Designing a minibinder for a bacterial thioesterase family protein

The target is a thioesterase family protein from Gammaproteobacteria, possibly a single domain of it.

Target sequence: MSNETAVKPFYSCQIPVRWGDMDAYGHVNNTLYFRYFEEARFQWMLEKGLPLKSDTHPVVVTIGCTFMRPIFHPELLRIDVFLSEPGRSSFMVKYLVYTQSHPDTPAAEGYSKVVWVSAVDGKSVPLPDNVRCWFDPQ

Starting binder, 91 residues: GREVVERLRRNLENAKRSFEERLRKVAETRPEEEIEKLYGAAALNHHEFAADVYEALRRTSDPEIRRELYEILDEEFEFYMGLLAEIEALQ

In silico complex, binder last:
């Protein structure tokens, strides 16, 4: 058992798979996992009191996903979110995707690098104080 | 309602034309700094578009409008991922 499975996620949410998410082969289109990650991120931002649009906001500059098993409709996803590696303007995000039908093993694992930028010129800016505090020790 | 869906579709089409033109110009003339600016602009545009769609989703329970909003978001996401791949290919 890896240390990642013992660590409590920063955020966790449920996202229903929509009938329209299926591709012609009958399972979730691989590109839809990135939409699920983005949906989880917007949910966690709102939960943490961040506006979705502001004079500074996050952008994703790197994204990837490992697909471990196919997902079919109907399904309820649980997405566990982990944050790490804070820098001046950035941090890494890891996503673990579980299905209600087989909750013991992930169906996918994703990652992204998030950078805070000015909405005016797109230049990186320091993480806001109310974001940086997510990385403070208890 | 339907006016928000139509506005978002127009915004998406405008963004597609704008980035296709910028990509063409950067591919002709230029160097690393312009490619980095293009990455930044693409990421910013995507974030703002997605934020607009998610705000619209929060304001409506109409299942037909919600379905159209998800369709627009998926179309924009395919465009954005394709744009990133094209920008990466310039390097």
């Amino acid at each position: 058992m890896s240390n990642e499975t013992a660590v409590k996620p920063f955020y966790s949410c449920q996202i229903p798979v929509r009938w329209g998410d299926m591709d012609a082969y009958g399972h979730v289109n691989n590109t839809l996992y990135f939409r699920y990650f983005e949906e989880a991120r917007f949910q966690w931002m709102l939960e943490k009191g961040l506006p979705l649009k502001s004079d500074t906001h996050p952008v994703v500059v790197t994204i990837g996903c490992t697909f471990m098993r196919p997902i079919f409709h109907p399904e309820l996803l649980r997405i566990d979110v982990f944050l790490s590696e804070p820098g001046r303007s950035s941090f890494m995000v890891k996503y673990l995707v579980y299905t209600q039908s087989h909750p013991d093993t992930p169906a996918a694992e994703g990652y992204s690098k998030v950078v805070w930028v000015s909405a005016v010129d797109g230049k990186s800016v320091p993480l806001p104080d109310n974001v940086r505090c997510w990385f403070d020790p208890q | 309602g339907r006016e928000v869906v139509e506005r978002l579709r127009r915004n998406l089409e405008n963004a597609k034309r704008s980035f296709e033109e910028r990509l063409r110009k950067v591919a002709e003339t230029r160097p690393e700094e312009e490619i980095e600016k293009l990455y930044g602009a693409a990421a910013l545009n995507h974030h703002e578009f997605a934020a607009d769609v998610y705000e619209a989703l929060r304001r409506t329970s109409d299942p037909e409008i919600r379905r159209e909003l998800y369709e627009i978001l998926d179309e924009e996401f395919e465009f954005y991922m394709g744009l990133l791949a094209e920008i990466e290919a310039l390097q």

The site spans target helices carrying F34, R35, E38, E39 and F42, loop residues R18, L52 and K53, and a strand carrying H57, P58 and V59. The binder meets it with its second and third helices. Every structure and binding effect here comes from computational prediction, with nothing measured. Each mutant is made from the best design so far, the incumbent, and compared with it.

What happens when the binder takes E48F, Y70R, L73F and F77R together?

Prediction: The mutant underperforms badly in silico and cannot be placed reliably on the target. Originally, binder E48, Y70, L73 and F77 rest against target K53, R18, R35 and F34, respectively. New arginines near the target's own may be repelled, but no single mutation can be blamed. The starting design stays.

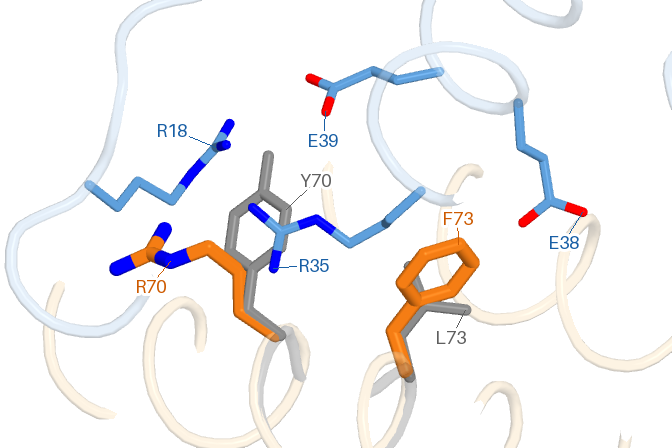
Y70R and L73F, overlaid on the earlier pose near target R18 and R35, with old side chains gray, new ones orange and target residues blue. Each close-up shows one of several predicted models, with close polar atoms joined by dashes; the description keeps to bonds found in a majority of the models.

What does D52N, which removes a charge from helix 2, do?

Prediction: It is predicted to be tolerated, without gain, and is not kept. The salt bridge from binder D52 to target K53 dwindles to a faint contact, suggesting that this charge pair contributes little.

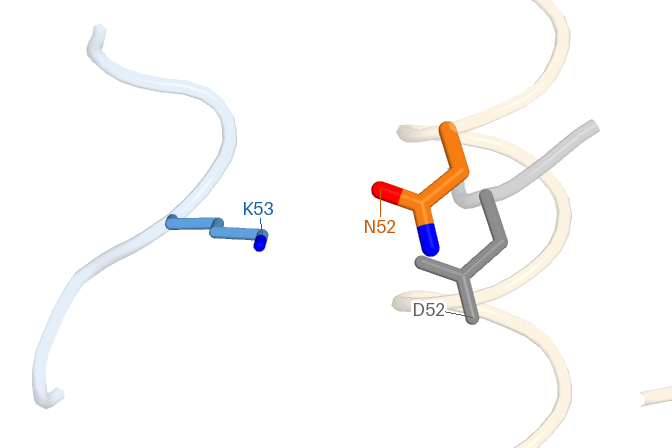
D52N beside target K53.

How do L44A, H47F, A51M and Y70I fare?

Prediction: The mutant is expected to be a weaker binder and is dropped. Binder F47 still meets target F42, H57 and P58, but lacks the histidine's hydrogen bonds to H57 and the backbone of L52 and P58. Binder M51 reaches target L46 and L50, while the pose shifts and the salt bridge to target K53 breaks. Added hydrophobic contact may not repay the lost polar anchoring.

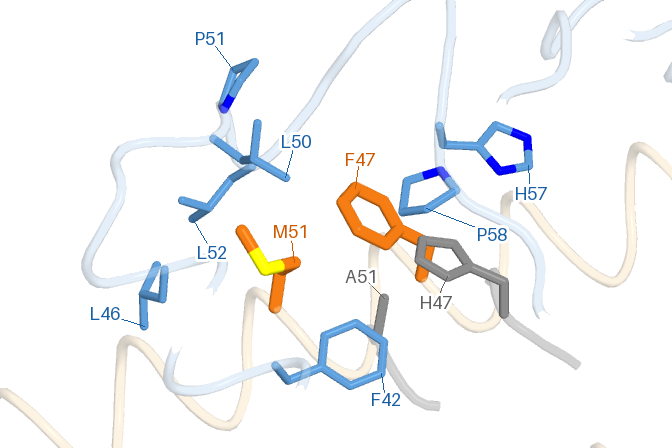
H47F and A51M among target F42, L46, L52, H57 and P58.

What follows from D52E, E55A, Y70F and D74H?

Prediction: The set is predicted to be severely damaging, with no dependable placement, and is discarded. In the incumbent, binder D52 and D74 form salt bridges with target K53 and R35, while binder E55 and Y70 meet target L52 and R18. Losing the acid opposite R35 is one plausible cause.

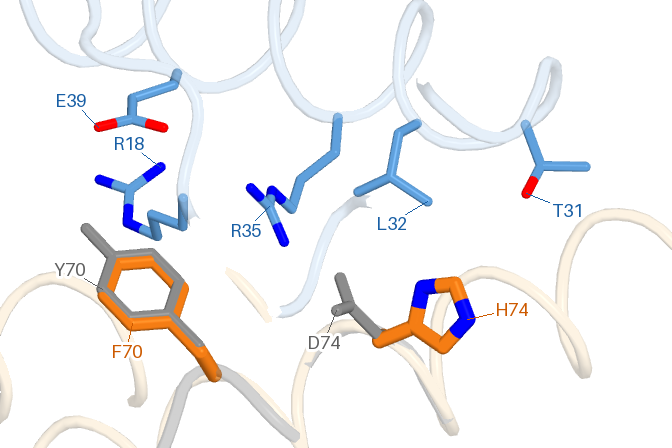
Y70F and D74H, overlaid on the earlier pose near target R18, L32 and R35.

How does the binder respond to E48K, Y54H, E55G and Y70L?

Prediction: It underperforms by a wide margin in silico, and the incumbent stands. The new contacts are uncertain. Binder Y54 normally covers target E39 and F42, which histidine may do less well. Lysine also brings a like charge toward target K53, and glycine may loosen helix 2.

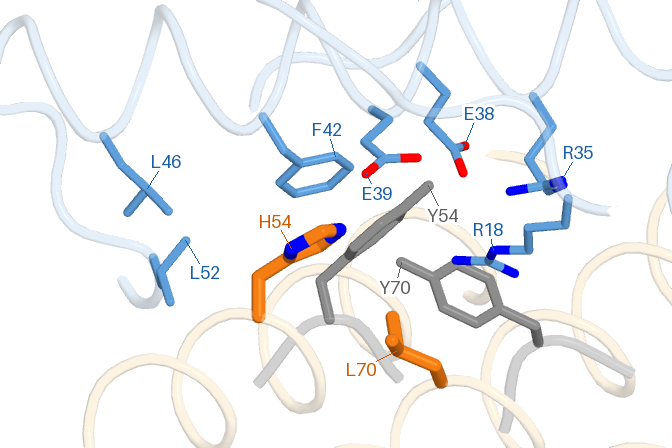
Y54H and Y70L near target R18, E39 and F42.

What about H47Y alone, in helix 2?

Prediction: This mutant outperforms the starting design in silico and becomes the incumbent. Tyrosine keeps the contacts with target F42, H57 and P58 and the hydrogen bond to the L52 backbone, though the other hydrogen bonds go. It adds packing against target L52, and binder A51 now meets target F42. A larger ring with a polar tip seems to suit this largely hydrophobic pocket.

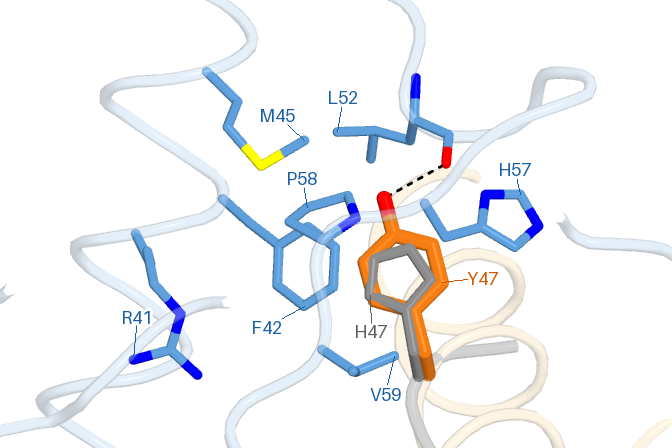
H47Y among target F42, L52, H57 and P58.

Where do A43R, Y47R, Y54I and Y70L lead?

Prediction: They are predicted to destabilize the complex greatly and are left behind. No binding arrangement emerges clearly. The mutations remove tyrosines that cover target F42, L52 and R18, and put a long, charged side chain where binder A43 fits against target V59. Either change could spoil the fit.

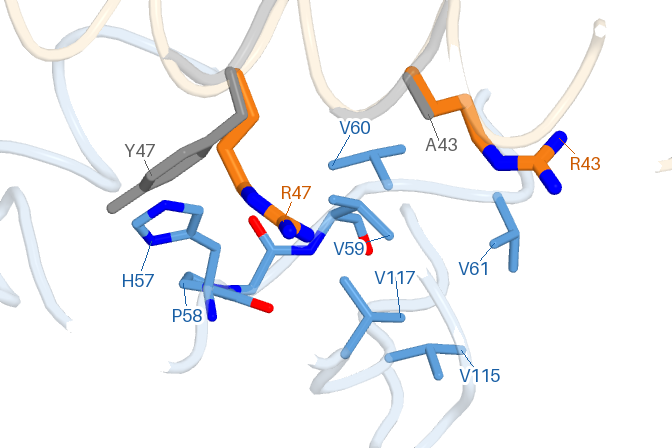
Y47R and A43R, overlaid on the earlier pose near target H57, P58 and V59.

What is the effect of Y47W, A50K, A51N and Y54K?

Prediction: A far weaker binder is expected, so the incumbent remains. All four original residues in helix 2 touch target F42. The mutant's position is unresolved, but crowding that ring with larger or charged groups is probably costly.

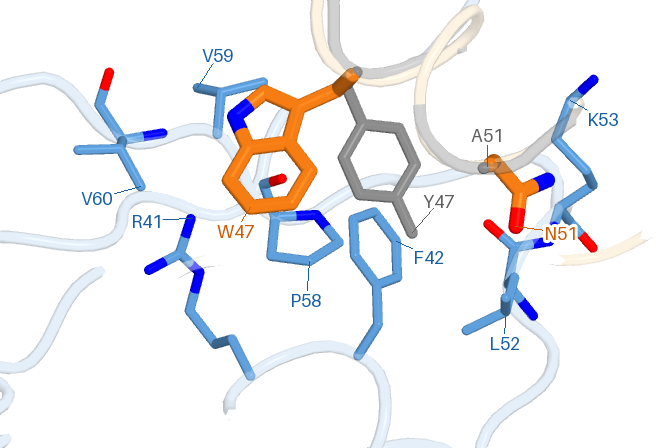
Y47W and A51N, overlaid on the earlier pose near target F42, L52 and K53.

What does the charge reversal R67E in helix 3 do?

Prediction: It is predicted to be advantageous and is carried forward. Binder R67 has no lasting target contact, whereas glutamate grazes target R18, and binder E48 gains contact with target H57. Swapping a positive charge for a negative one near an arginine may help even without close packing.

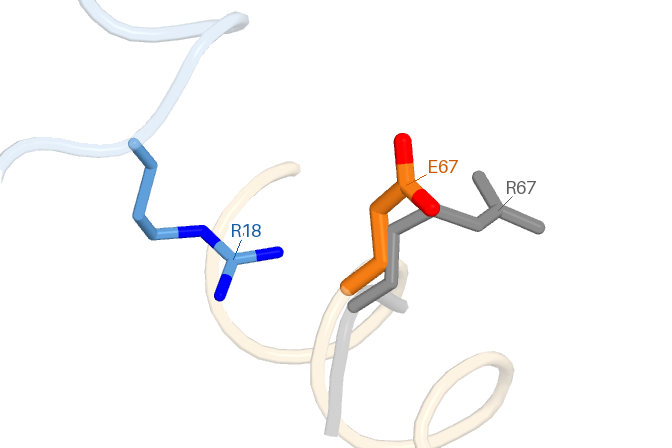
R67E near target R18.

And the opposite reversal, E78R, farther along that helix?

Prediction: The mutant performs on a par with the incumbent in silico and is not adopted. Neither side chain engages the target consistently. A salt bridge appears between binder E67 and target R18, without evident benefit.

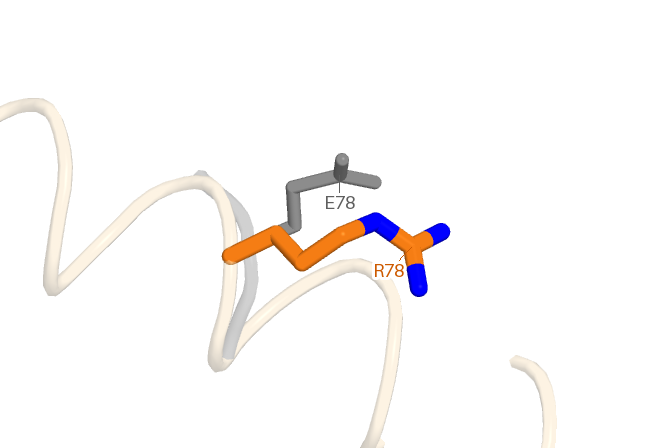
E78R, with no target residue near enough to draw.

How do Y47V, E48N, R58Q and L73G affect the complex?

Prediction: They are predicted to destabilize it sharply and are rejected. Valine only skims the pocket that binder Y47 fills, losing target F42 and the hydrogen bond to the L52 backbone. Binder N48 loses target H57, Q58 loses target L46, and G73 hardly reaches target R35. Shorter side chains appear to thin the interface along both helices.

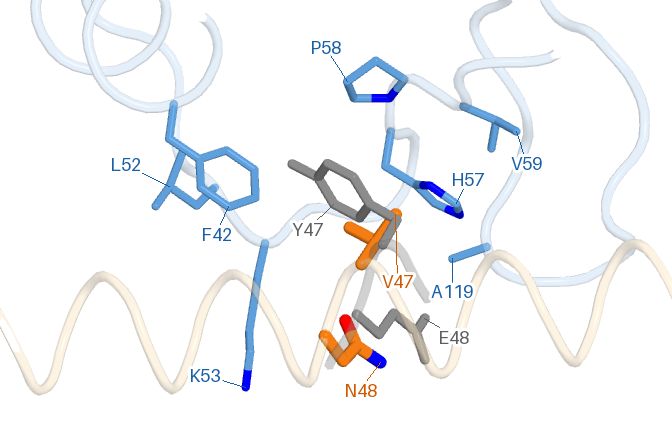
Y47V and E48N near target F42, L52, K53 and H57.

What comes of G40M in helix 2?

Prediction: The mutation is predicted to be tolerated but no better, leaving the incumbent in place. Methionine reaches target V117 and G122, where glycine has no steady partner. Meanwhile binder Y54 loses target E38 and binder L73 loses target R35, perhaps cancelling the gain.

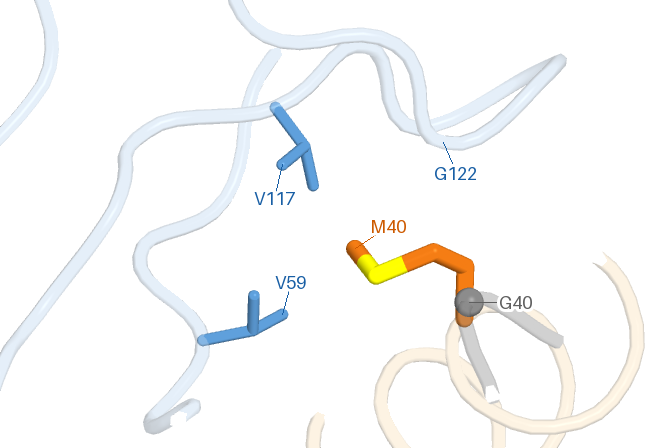
G40M near target V59, V117 and G122.

What does L44V, a helical turn away, change?

Prediction: Binding is expected to stay about the same, and the mutation is set aside. Valine keeps leucine's contact with target A119 but loses G122, and binder E67 pairs with target R18. The longer side chain seems dispensable.

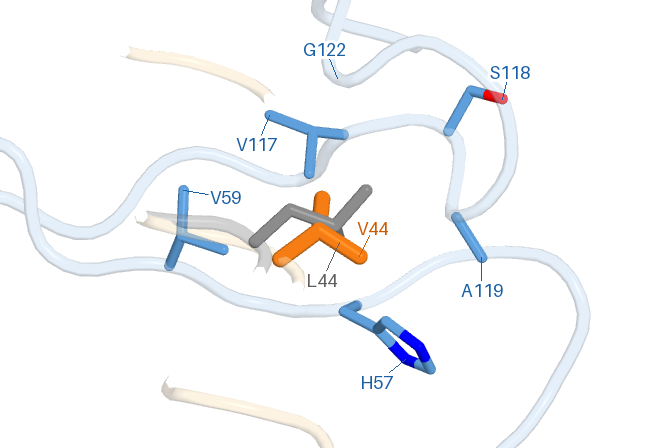
L44V near target H57, A119 and G122.

What if L44V and E78R come together with F77L and M81L?

Prediction: The combination is predicted to stabilize the complex, and all four mutations enter the incumbent. Binder L77 keeps target F34 and adds R35. Binder L81 reaches target I63, whereas the methionine it replaces has no steady contact. Binder R78 brushes target T31, D74 gains target L32, and V44 retains target A119. Since L44V and E78R are each neutral alone, the new leucines may be responsible, though a joint effect is possible.

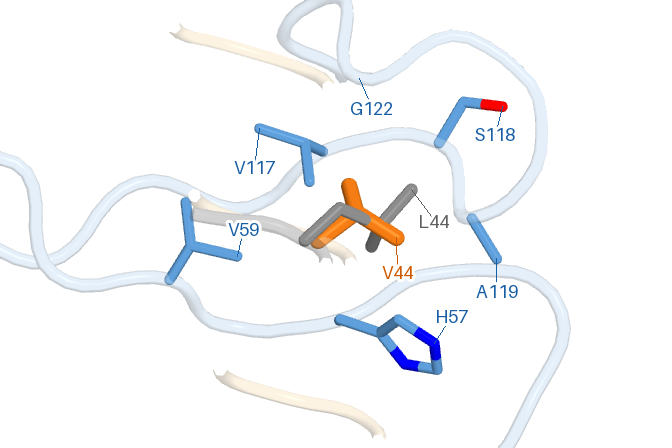
L44V in the combined mutant, near target V117, A119 and G122.

How does G40M behave in this incumbent?

Prediction: Here it is predicted to be highly damaging and is not retained. Binder G40 lies lightly against target G122, but with methionine the binder adopts a different pose and position 40 finds no stable partner. The contacts do not explain the difference from its earlier neutral result, which suggests a dependence on the surrounding sequence.

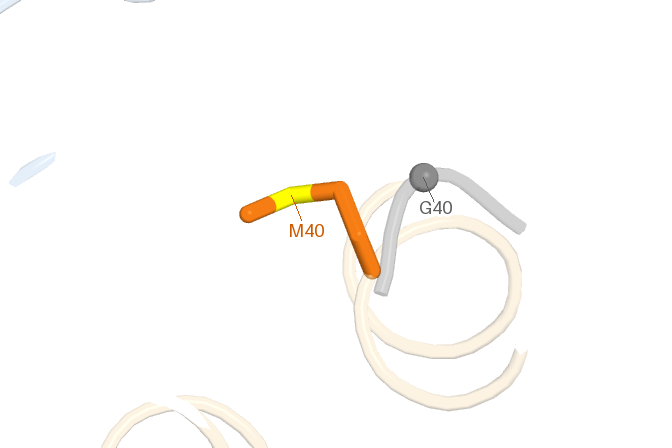
G40M, with the old binder overlaid on the new pose and no target residue near enough to draw.

What happens with Y39A, G40M, E48L and Y80H together?

Prediction: This mutant is expected to be a stronger binder and becomes the incumbent. Binder M40 lightly contacts target V59, V61, V117 and G122, while position 39 stays off the target. Binder L48 lies against target H57, giving up glutamate's hydrogen bond there and its contact with K53. Y80H removes a hydrogen bond to the target V60 backbone. Elsewhere, binder D74 adds packing against target R35, V44 leaves target A119, and Y70 loses a hydrogen bond to target E39. These contacts do not readily explain the gain; the accompanying mutations may make room for methionine.

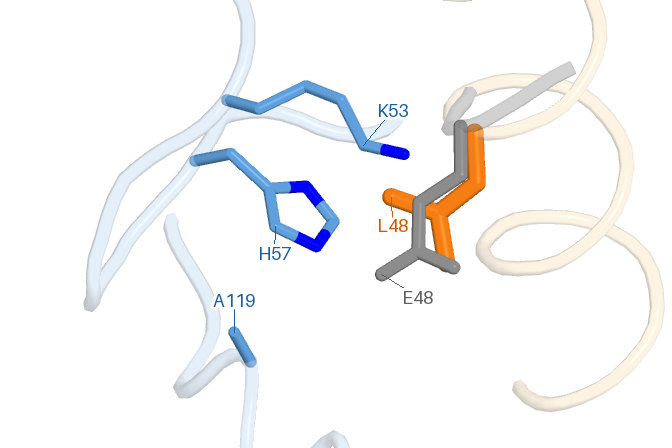
E48L near target K53, H57 and A119.

What does Y70F, which removes a hydroxyl from helix 3, do?

Prediction: It matches the incumbent in silico, so tyrosine stays. Both rings lie against target R18 and R35, suggesting that the hydroxyl adds little in this design.

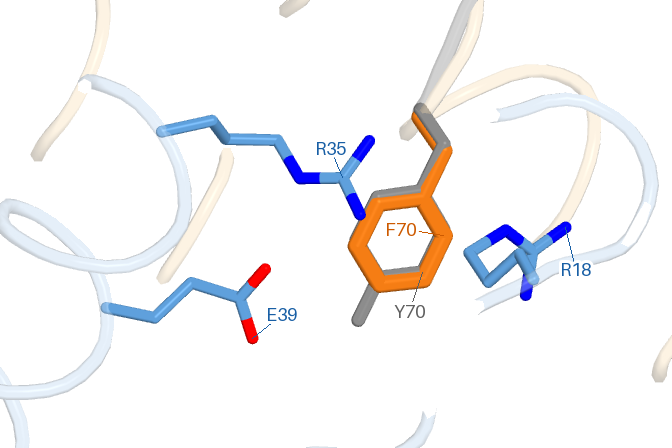
Y70F beside target R18, R35 and E39.

How do A43E, Y47R, Y54I and L77F fare?

Prediction: The mutant underperforms heavily in silico, yields no trustworthy pose and is discarded. Charges replace binder A43, against target V59, and Y47, in its pocket, while the contacts of binder Y54 and L77 may also suffer. Burying charge on hydrophobic surface is a likely cost, though it is not isolated here.

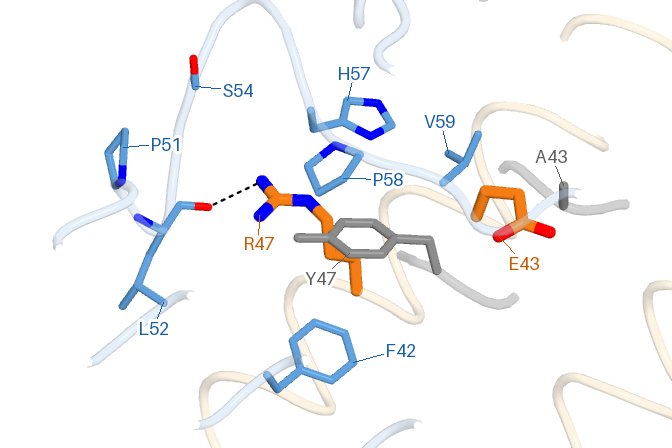
Y47R and A43E near target F42, L52, H57 and V59.

The best design overall carries Y39A, G40M, L44V, H47Y, E48L, R67E, F77L, E78R, Y80H and M81L. It far outperforms the starting design in silico, and its interface is predicted with confidence.

Final sequence: GREVVERLRRNLENAKRSFEERLRKVAETRPEEEIEKLAMAAAVNHYLFAADVYEALRRTSDPEIREELYEILDEELRFHLGLLAEIEALQ

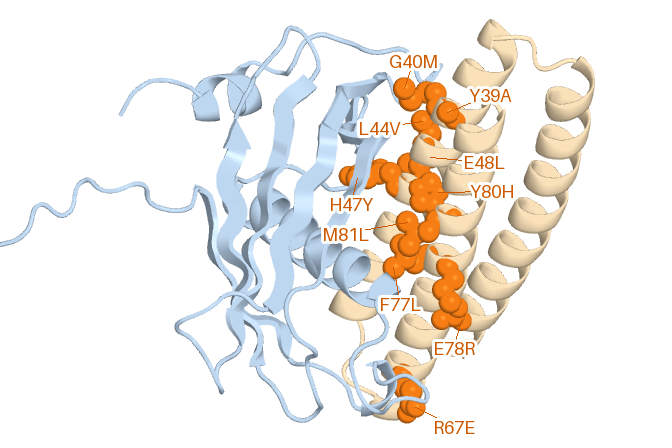
The whole final complex, with the target pale blue, the binder pale orange and side chains that differ from the start as orange spheres.

On binder helix 2, the predictions favor tyrosine at position 47, filling the pocket of target F42, L52, H57 and P58 while hydrogen bonding to the backbone. Around it, the best design keeps small alanines at 43, 50 and 51, aromatic Y54 over target F42, and H46 hydrogen bonded to target E38, although none of these is tested alone.

On helix 3, they favor acids near the target's arginines: binder E67 near R18 and, less certainly, D74 paired with R35. Either tyrosine or phenylalanine serves at binder position 70, and leucines at 77 and 81, adopted as part of a group, cover target F34.

The predictions weigh against combinations that put charges against target F42 or V59, bring positive residues toward its arginines, or shrink binder Y47 and Y54. Methionine at binder position 40 calls for care, because its predicted effect varies with the rest of the design.